# Editing a Three-Helix Minibinder at the Surface of an Hsp90 ATPase Activator Homologue

The target is an activator of Hsp90 ATPase homologue 1/2-like C-terminal domain-containing protein from Propionibacteriaceae. The binder is a 64-residue minibinder.

Target sequence: MPILNLATHDADRGTVAVRWRFDLDPEMVWTGLTDPVWLRRWLGTPLGGFAVGEPVGPGGTIRLDHGDGLVQTSVVRGCRLWRHLEVTWAFPGEPLSVVDVTLEPAGPIDAAARPFVADPVLAAAGEAAGATASGTDLTLSHLGVGAQAREYAIAWHTHLLYLAAALRASPMPLDRFWEVHERVARAYYR

Starting binder sequence: MGYQLTAEEIKEYNELHDFGLSIDDDEELKKEFKKRYKEIRKKYKNATGIAINTLERFVEYKLK

The structures here, like the verdicts on binding, are computed; nothing has been measured.

## The site

The binder lays helix 1 and helix 3 on the target. From helix 1, I10 touches target residues A147 and Q148, D18 forms a salt bridge with R150, H17 hydrogen-bonds to E151, and L21 rests on E182, A185 and R186. From helix 3, I50 meets Q148 and Y152, N53 meets L70, and T54, R57 and Y61 gather around W178. R57 also pairs with D68, and K62 with E182. The target thus offers exposed greasy and aromatic surface ringed by charges.

Each round tests one or two replacements on the running best, which at first is the starting design.

## Round 1: G2N and L21F

G2N alters the N-terminal loop and L21F alters helix 1. With both in place, the binder plausibly binds the target worse, by prediction, so the starting design remains the running best. G2 has only a marginal contact with the target's G93, while L21 lies against E182, A185 and R186 and its backbone hydrogen-bonds to R186. The model does not place either new residue reliably. Phenylalanine may be too bulky for leucine's place, but the pair is not separated.

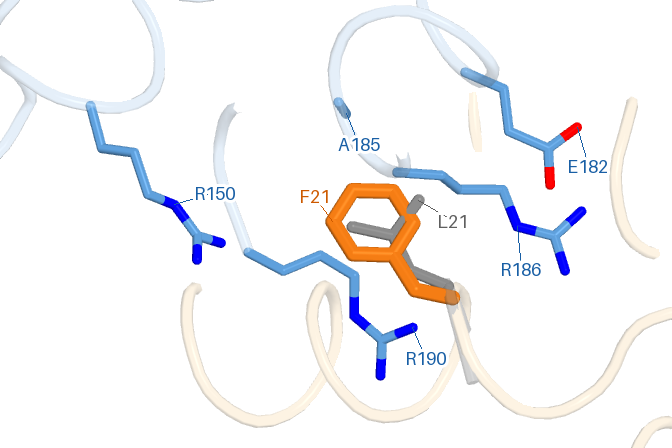
L21F laid onto the earlier design's pose, with the old side chain in gray, the new one in orange, and target residues R150, E182, A185, R186 and R190 in blue. Throughout, dashed lines are the polar contacts of just the one model drawn; the text counts only contacts that most of the models share.

## Round 2: R57A

The R57A change, in helix 3, seems to hurt predicted binding, and the starting design stays in place. R57 does several jobs: it forms a salt bridge with the target's D68, hydrogen-bonds to the backbone of G67, and lies against W178. Alanine has neither the charge nor the reach for these, which probably explains the loss, although the variant's own pose is uncertain.

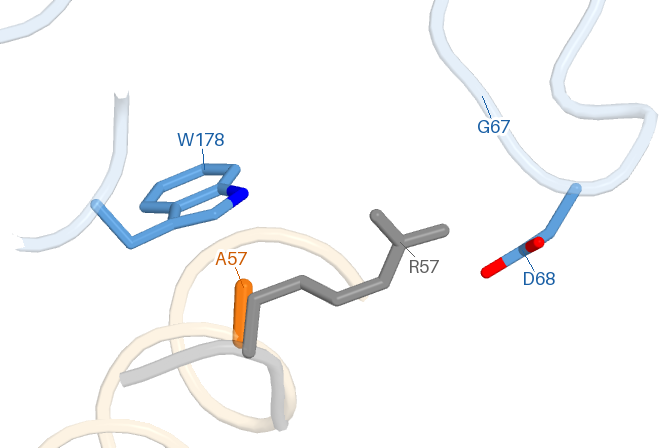
R57A laid onto the earlier design's pose, near target residues G67, D68 and W178.

## Round 3: Q4V

The predicted binding outcome for Q4V, with the running best as the point of comparison, is a wash, and the replacement is not carried forward. Q4 sits in the N-terminal loop against the target's P95; V4 rests on neighboring E94 instead. One small contact is exchanged for another, which fits the unchanged result.

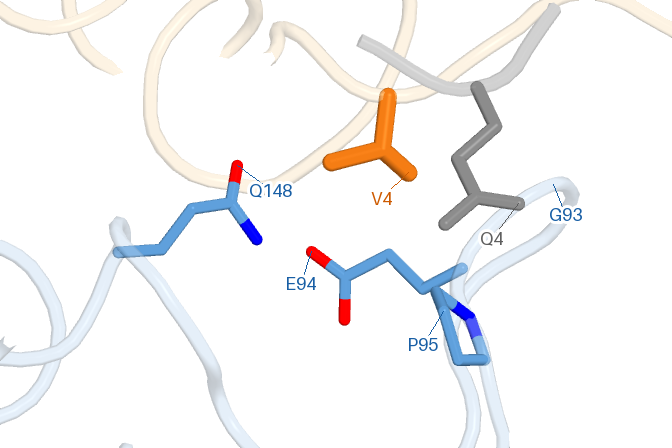
Q4V in the N-terminal loop, near target residues G93, E94, P95 and Q148.

## Round 4: L21Q and T54R

L21Q returns to helix 1, and T54R places a long, charged side chain in helix 3. One would expect this double variant, on the model's evidence, to bind the target more weakly than the running best, which is unchanged. L21 covers E182, A185 and R186, and T54 touches W178; neither replacement has a dependable modelled position. Glutamine's polarity may suit L21's greasy contact poorly, but T54R could share the blame.

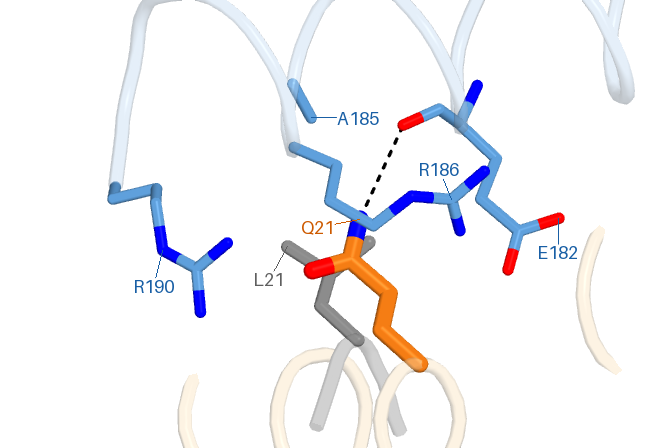
L21Q in helix 1, near target residues E182, A185, R186 and R190.

## Round 5: R57W

R57W is predicted to be unfavorable for binding, and the running best stands. The site is the one tested with alanine, where arginine serves D68, G67 and W178 together. Tryptophan is large and aromatic, so size alone does not seem to be enough here. It cannot form the salt bridge with D68, a likely reason for the loss, though its placement is not modelled with confidence.

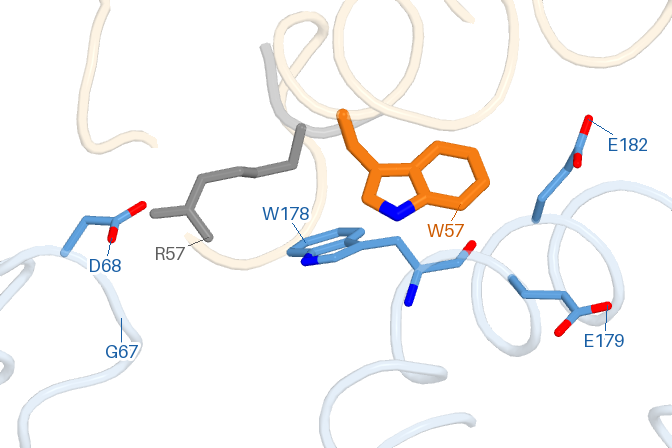
R57W laid onto the earlier design's pose, near target residues G67, D68, W178, E179 and E182.

## Round 6: Q4E and L21Y

Q4E puts a negative charge in the N-terminal loop, and L21Y puts a tyrosine in helix 1. With the two together, the binder likely ranks below the running best in predicted binding, and neither is kept. Q4 touches P95, and L21 holds its place against E182, A185 and R186; the new contacts cannot be read reliably. Tyrosine is bulkier and more polar than leucine, which may count against it, but Q4E is not tested apart from it.

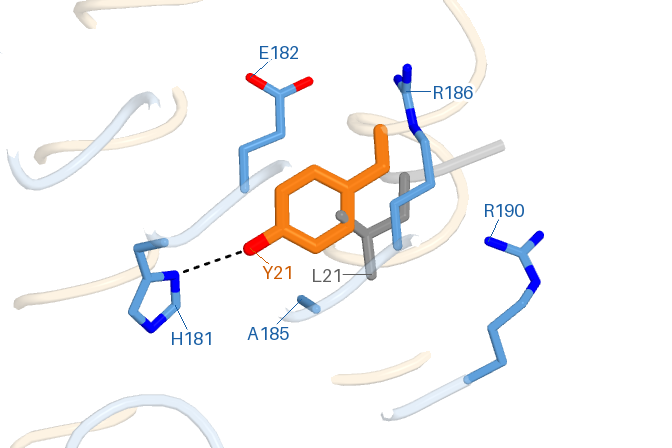
L21Y in helix 1, near target residues H181, E182, A185, R186 and R190.

## Round 7: I10V

With I10V in place, the binder plausibly binds the target worse, according to the model, and the running best does not change. I10, in helix 1, lies against target residues A147 and Q148. Valine is also greasy but slightly smaller, so it may fill this contact less well. That remains tentative, since the valine has no trustworthy pose.

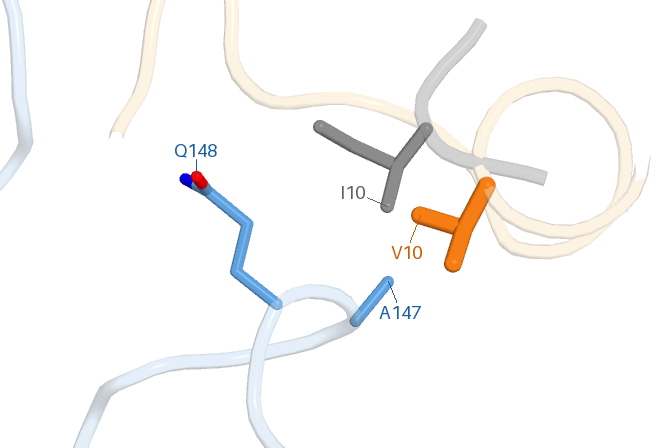
I10V in helix 1, near target residues A147 and Q148.

## Round 8: R57I and K62A

Both replacements remove a positive charge from helix 3. Together, R57I and K62A seem to hurt predicted binding, and the starting design is still the running best. R57 pairs with D68, and K62 forms a salt bridge with E182 while sitting near the like-charged R186. Losing both pairings is a plausible cause, though the model is unsure of the new arrangement and the two effects cannot be divided.

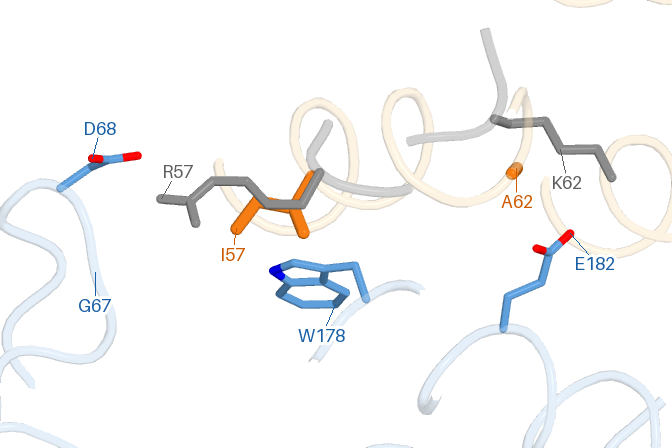
R57I and K62A laid onto the earlier design's pose, near target residues G67, D68, W178 and E182.

## Round 9: N14D and I50F

N14D adds a negative charge to helix 1, and I50F adds an aromatic ring to helix 3. The predicted binding outcome for the pair, against the running best, is a large gain, and both are carried forward. I50 touches Q148 and Y152; F50 reaches F91, E151, Y152 and A155. D14, by contrast, sits near the like-charged E151, and the backbone hydrogen bond from position 14 to R150 is gone. The contacts point to the larger aromatic side chain as the likelier source of the gain, but the pair is never split.

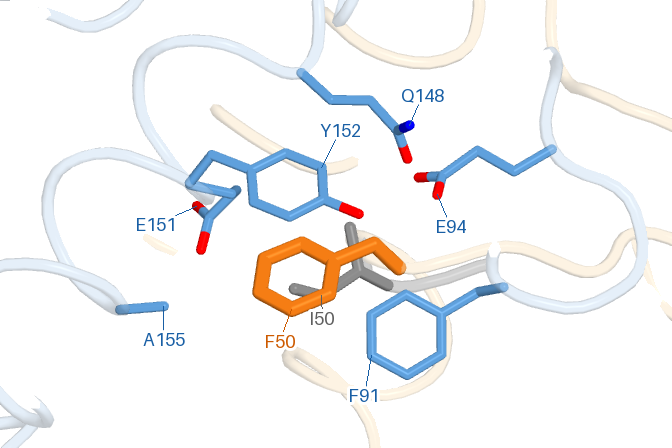
I50F in helix 3, near target residues F91, E94, Q148, E151, Y152 and A155.

## Round 10: H17F

One would expect the H17F variant, by the model's reckoning, to bind the target more tightly than the running best, and it takes that place. H17, in helix 1, hydrogen-bonds to E151. F17 gives up that bond and settles against I154, H181 and A185, while A51 of the binder gains a contact with E151. Greasy contact probably repays the lost hydrogen bond.

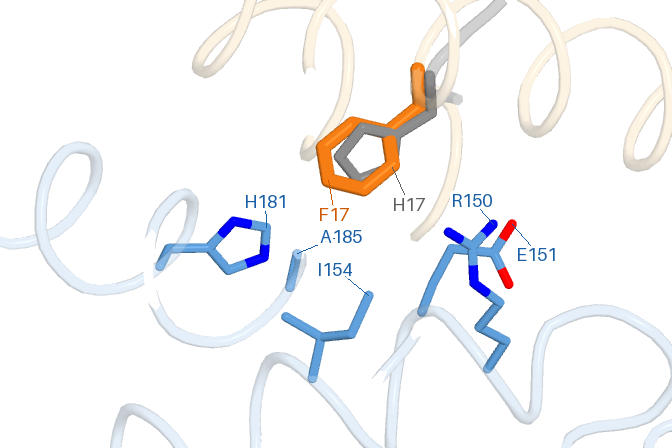
H17F in helix 1, near target residues R150, E151, I154, H181 and A185.

## Round 11: F50Y

F50Y is predicted to be unfavorable for binding, and F50 stays. The tyrosine keeps the same neighbors, F91, E151, Y152 and A155, while its backbone hydrogen bond moves from Q148 to E94. Elsewhere A51 loses E151, and R57 gains a salt bridge with D68 but loses its hydrogen bond to the backbone of H66. The added hydroxyl may be unwelcome in greasy surroundings.

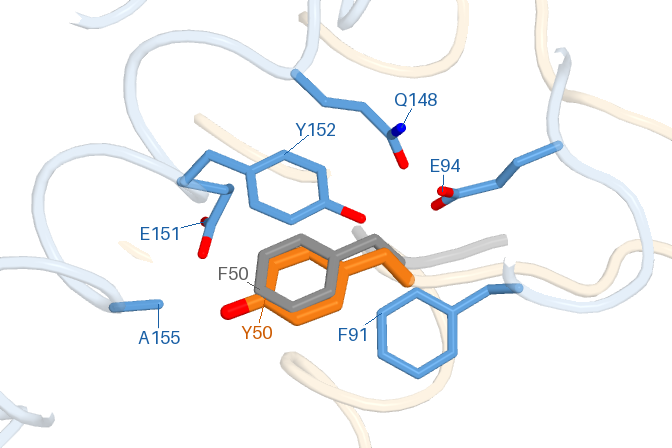
F50Y in helix 3, near target residues F91, E94, Q148, E151, Y152 and A155.

## Round 12: I23M and F50L

I23M changes a helix 1 residue with no steady target contact, and F50L returns to helix 3. With both, the binder likely ranks below the running best in predicted binding, and neither is kept. L50 still touches F91, E151 and Y152 but not A155, and the salt bridge between the binder's D24 and the target's R186 disappears. Leucine lacks the aromatic ring, a plausible handicap beside F91 and Y152, although I23M may contribute.

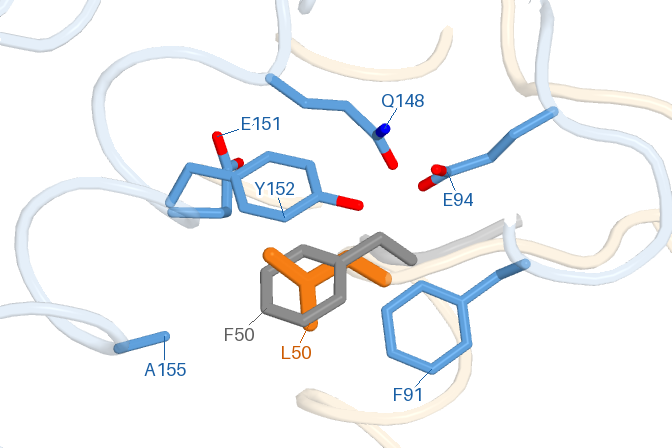
F50L in helix 3, near target residues F91, E94, Q148, E151, Y152 and A155.

## Round 13: Y61G

With Y61G in place, the binder plausibly binds the target much worse, in the model's view, and the replacement is dropped. Y61, in helix 3, covers W178, E179 and E182 and hydrogen-bonds to E182. Glycine, with no side chain to offer, keeps none of this, and L21 also loses its contacts with E182 and R186. The missing aromatic side chain is the likely cause.

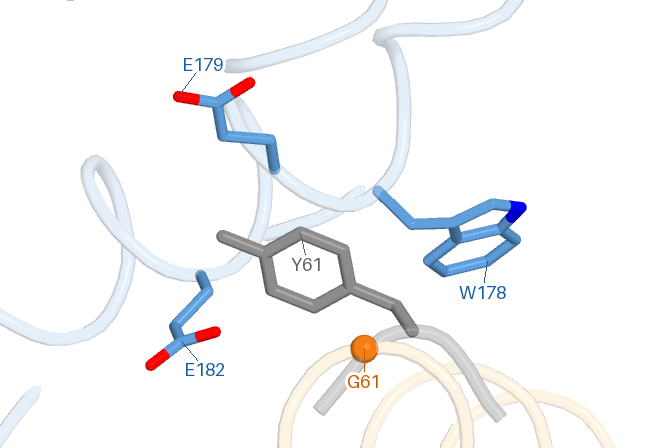
Y61G in helix 3, near target residues W178, E179 and E182.

## Round 14: N53Y

The N53Y change seems to help predicted binding, and it joins the running best. N53, in helix 3, touches only L70. Y53 keeps that contact, adds F91, and hydrogen-bonds to the backbone of P92. A larger aromatic residue that can also hydrogen-bond appears to suit this spot.

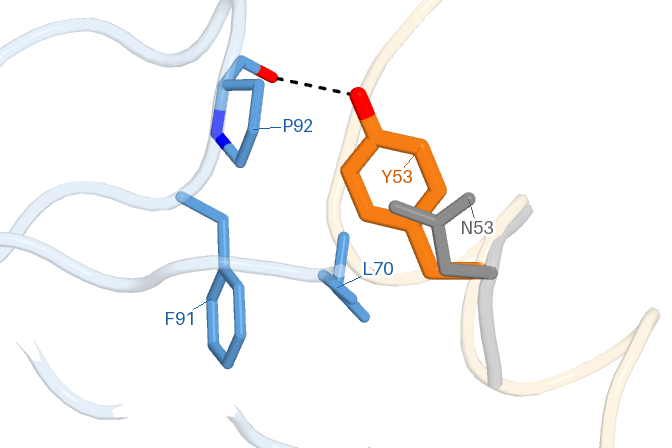
N53Y in helix 3, near target residues L70, F91 and P92.

## Round 15: G20H

The predicted binding outcome for G20H, with the running best as the point of comparison, is a large loss, so G20 remains. Both glycine and histidine, in helix 1, graze E182 at most. The change shows next door, where L21 loses E182 and R186, and farther off, where T48 loses its hydrogen bond to the backbone of G93. Histidine's extra bulk may disturb the fit around L21.

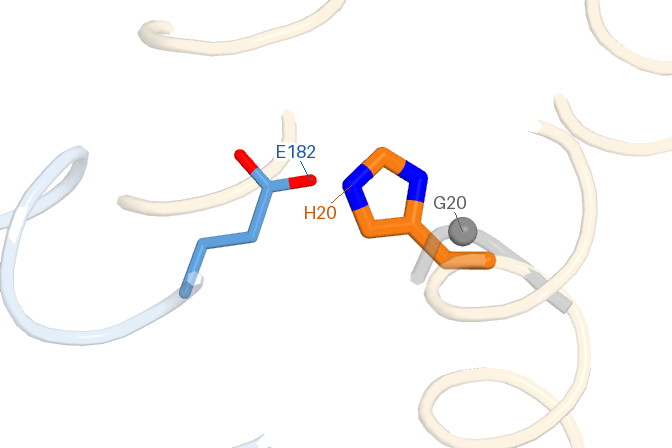
G20H in helix 1, near target residue E182.

## Round 16: Q4P

One would expect the Q4P variant, as modelled, to bind the target just as tightly as the running best, which is retained. Proline touches P95, just as glutamine does, so the contact at this loop position is essentially preserved.

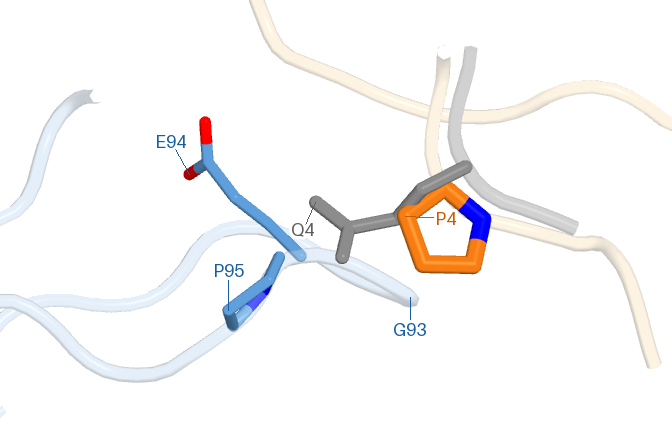
Q4P in the N-terminal loop, near target residues G93, E94 and P95.

## Round 17: E8D

E8D is predicted to be neutral for binding, and it is not adopted. Position 8, in helix 1, has no steady target contact with either residue, and the negative charge is kept. R57 loses a contact with L70, without visible consequence for the verdict.

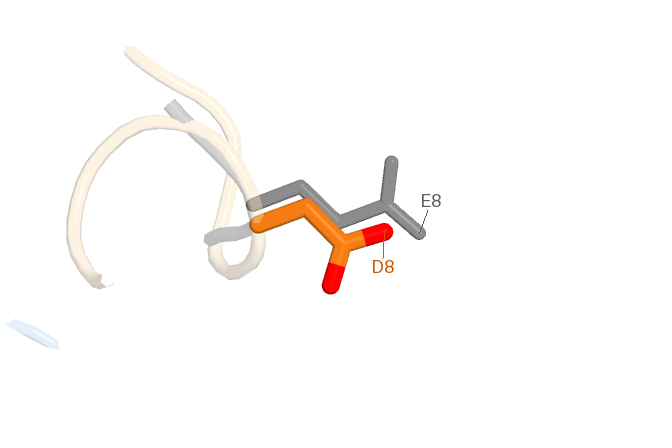
E8D in helix 1, with no target residue close enough to be drawn.

## Round 18: I52K

With I52K, the binder likely ranks above the running best in predicted binding, and the lysine is carried forward. Neither I52 nor K52, in helix 3, holds a steady contact with the target, so the contacts do not explain the gain.

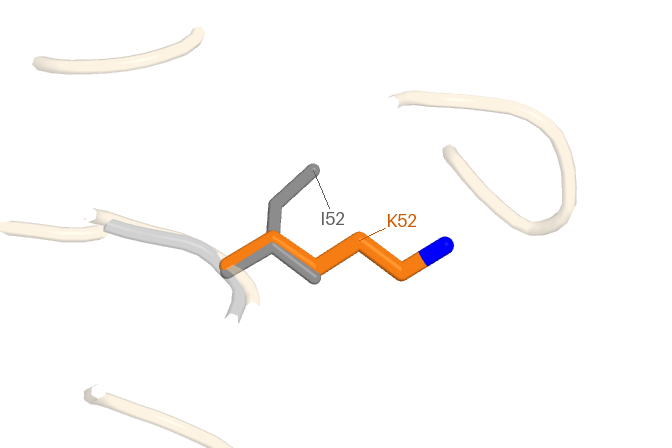
I52K in helix 3, with no target residue close enough to be drawn.

## The overall best

The best design carries N14D, H17F, I50F, I52K and N53Y, and its predicted binding is far better than that of the starting design.

Final binder sequence: MGYQLTAEEIKEYDELFDFGLSIDDDEELKKEFKKRYKEIRKKYKNATGFAKYTLERFVEYKLK

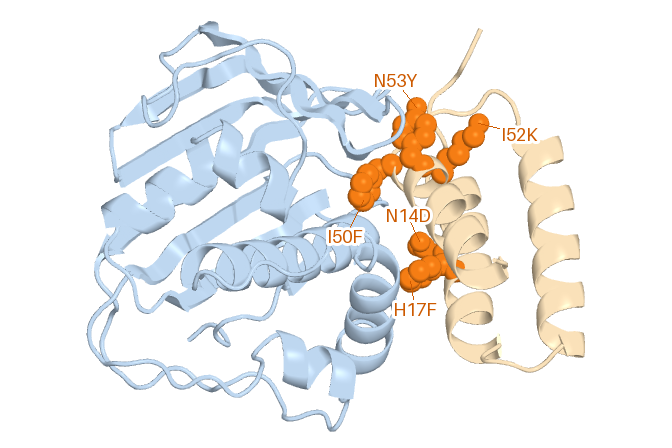
The whole final complex, with the target in pale blue, the binder in pale orange, and the side chains that differ from the start as orange spheres.

## What this target wants from a binder

The predictions favor aromatic side chains where the binder meets the target's greasy patches. Position 50 wants phenylalanine beside F91, Y152 and A155: tyrosine does worse there, as does leucine, though leucine is tested only alongside I23M. Position 17 favors phenylalanine against I154, H181 and A185, and position 53 favors tyrosine across L70 and F91. Y61 should stay over W178, since glycine there is predicted to be very costly.

Charge matters at the rim. Arginine at 57 is best kept near D68 and W178, as alanine and tryptophan each fare worse, and so does isoleucine in company with K62A. K62, facing E182, is worth keeping too, but with less certainty.

In helix 1, the predictions favor isoleucine over valine at 10 and glycine over histidine at 20. Leucine at 21 looks valuable, yet its three replacements are all tested in pairs. Position 4 tolerates valine or proline, so it offers little leverage. Avoid trimming large contact residues, removing the charge at 57, or adding bulk at 20. The benefits of N14D and I52K remain open questions: the first is never tested alone, and the second has no explanation in the contacts.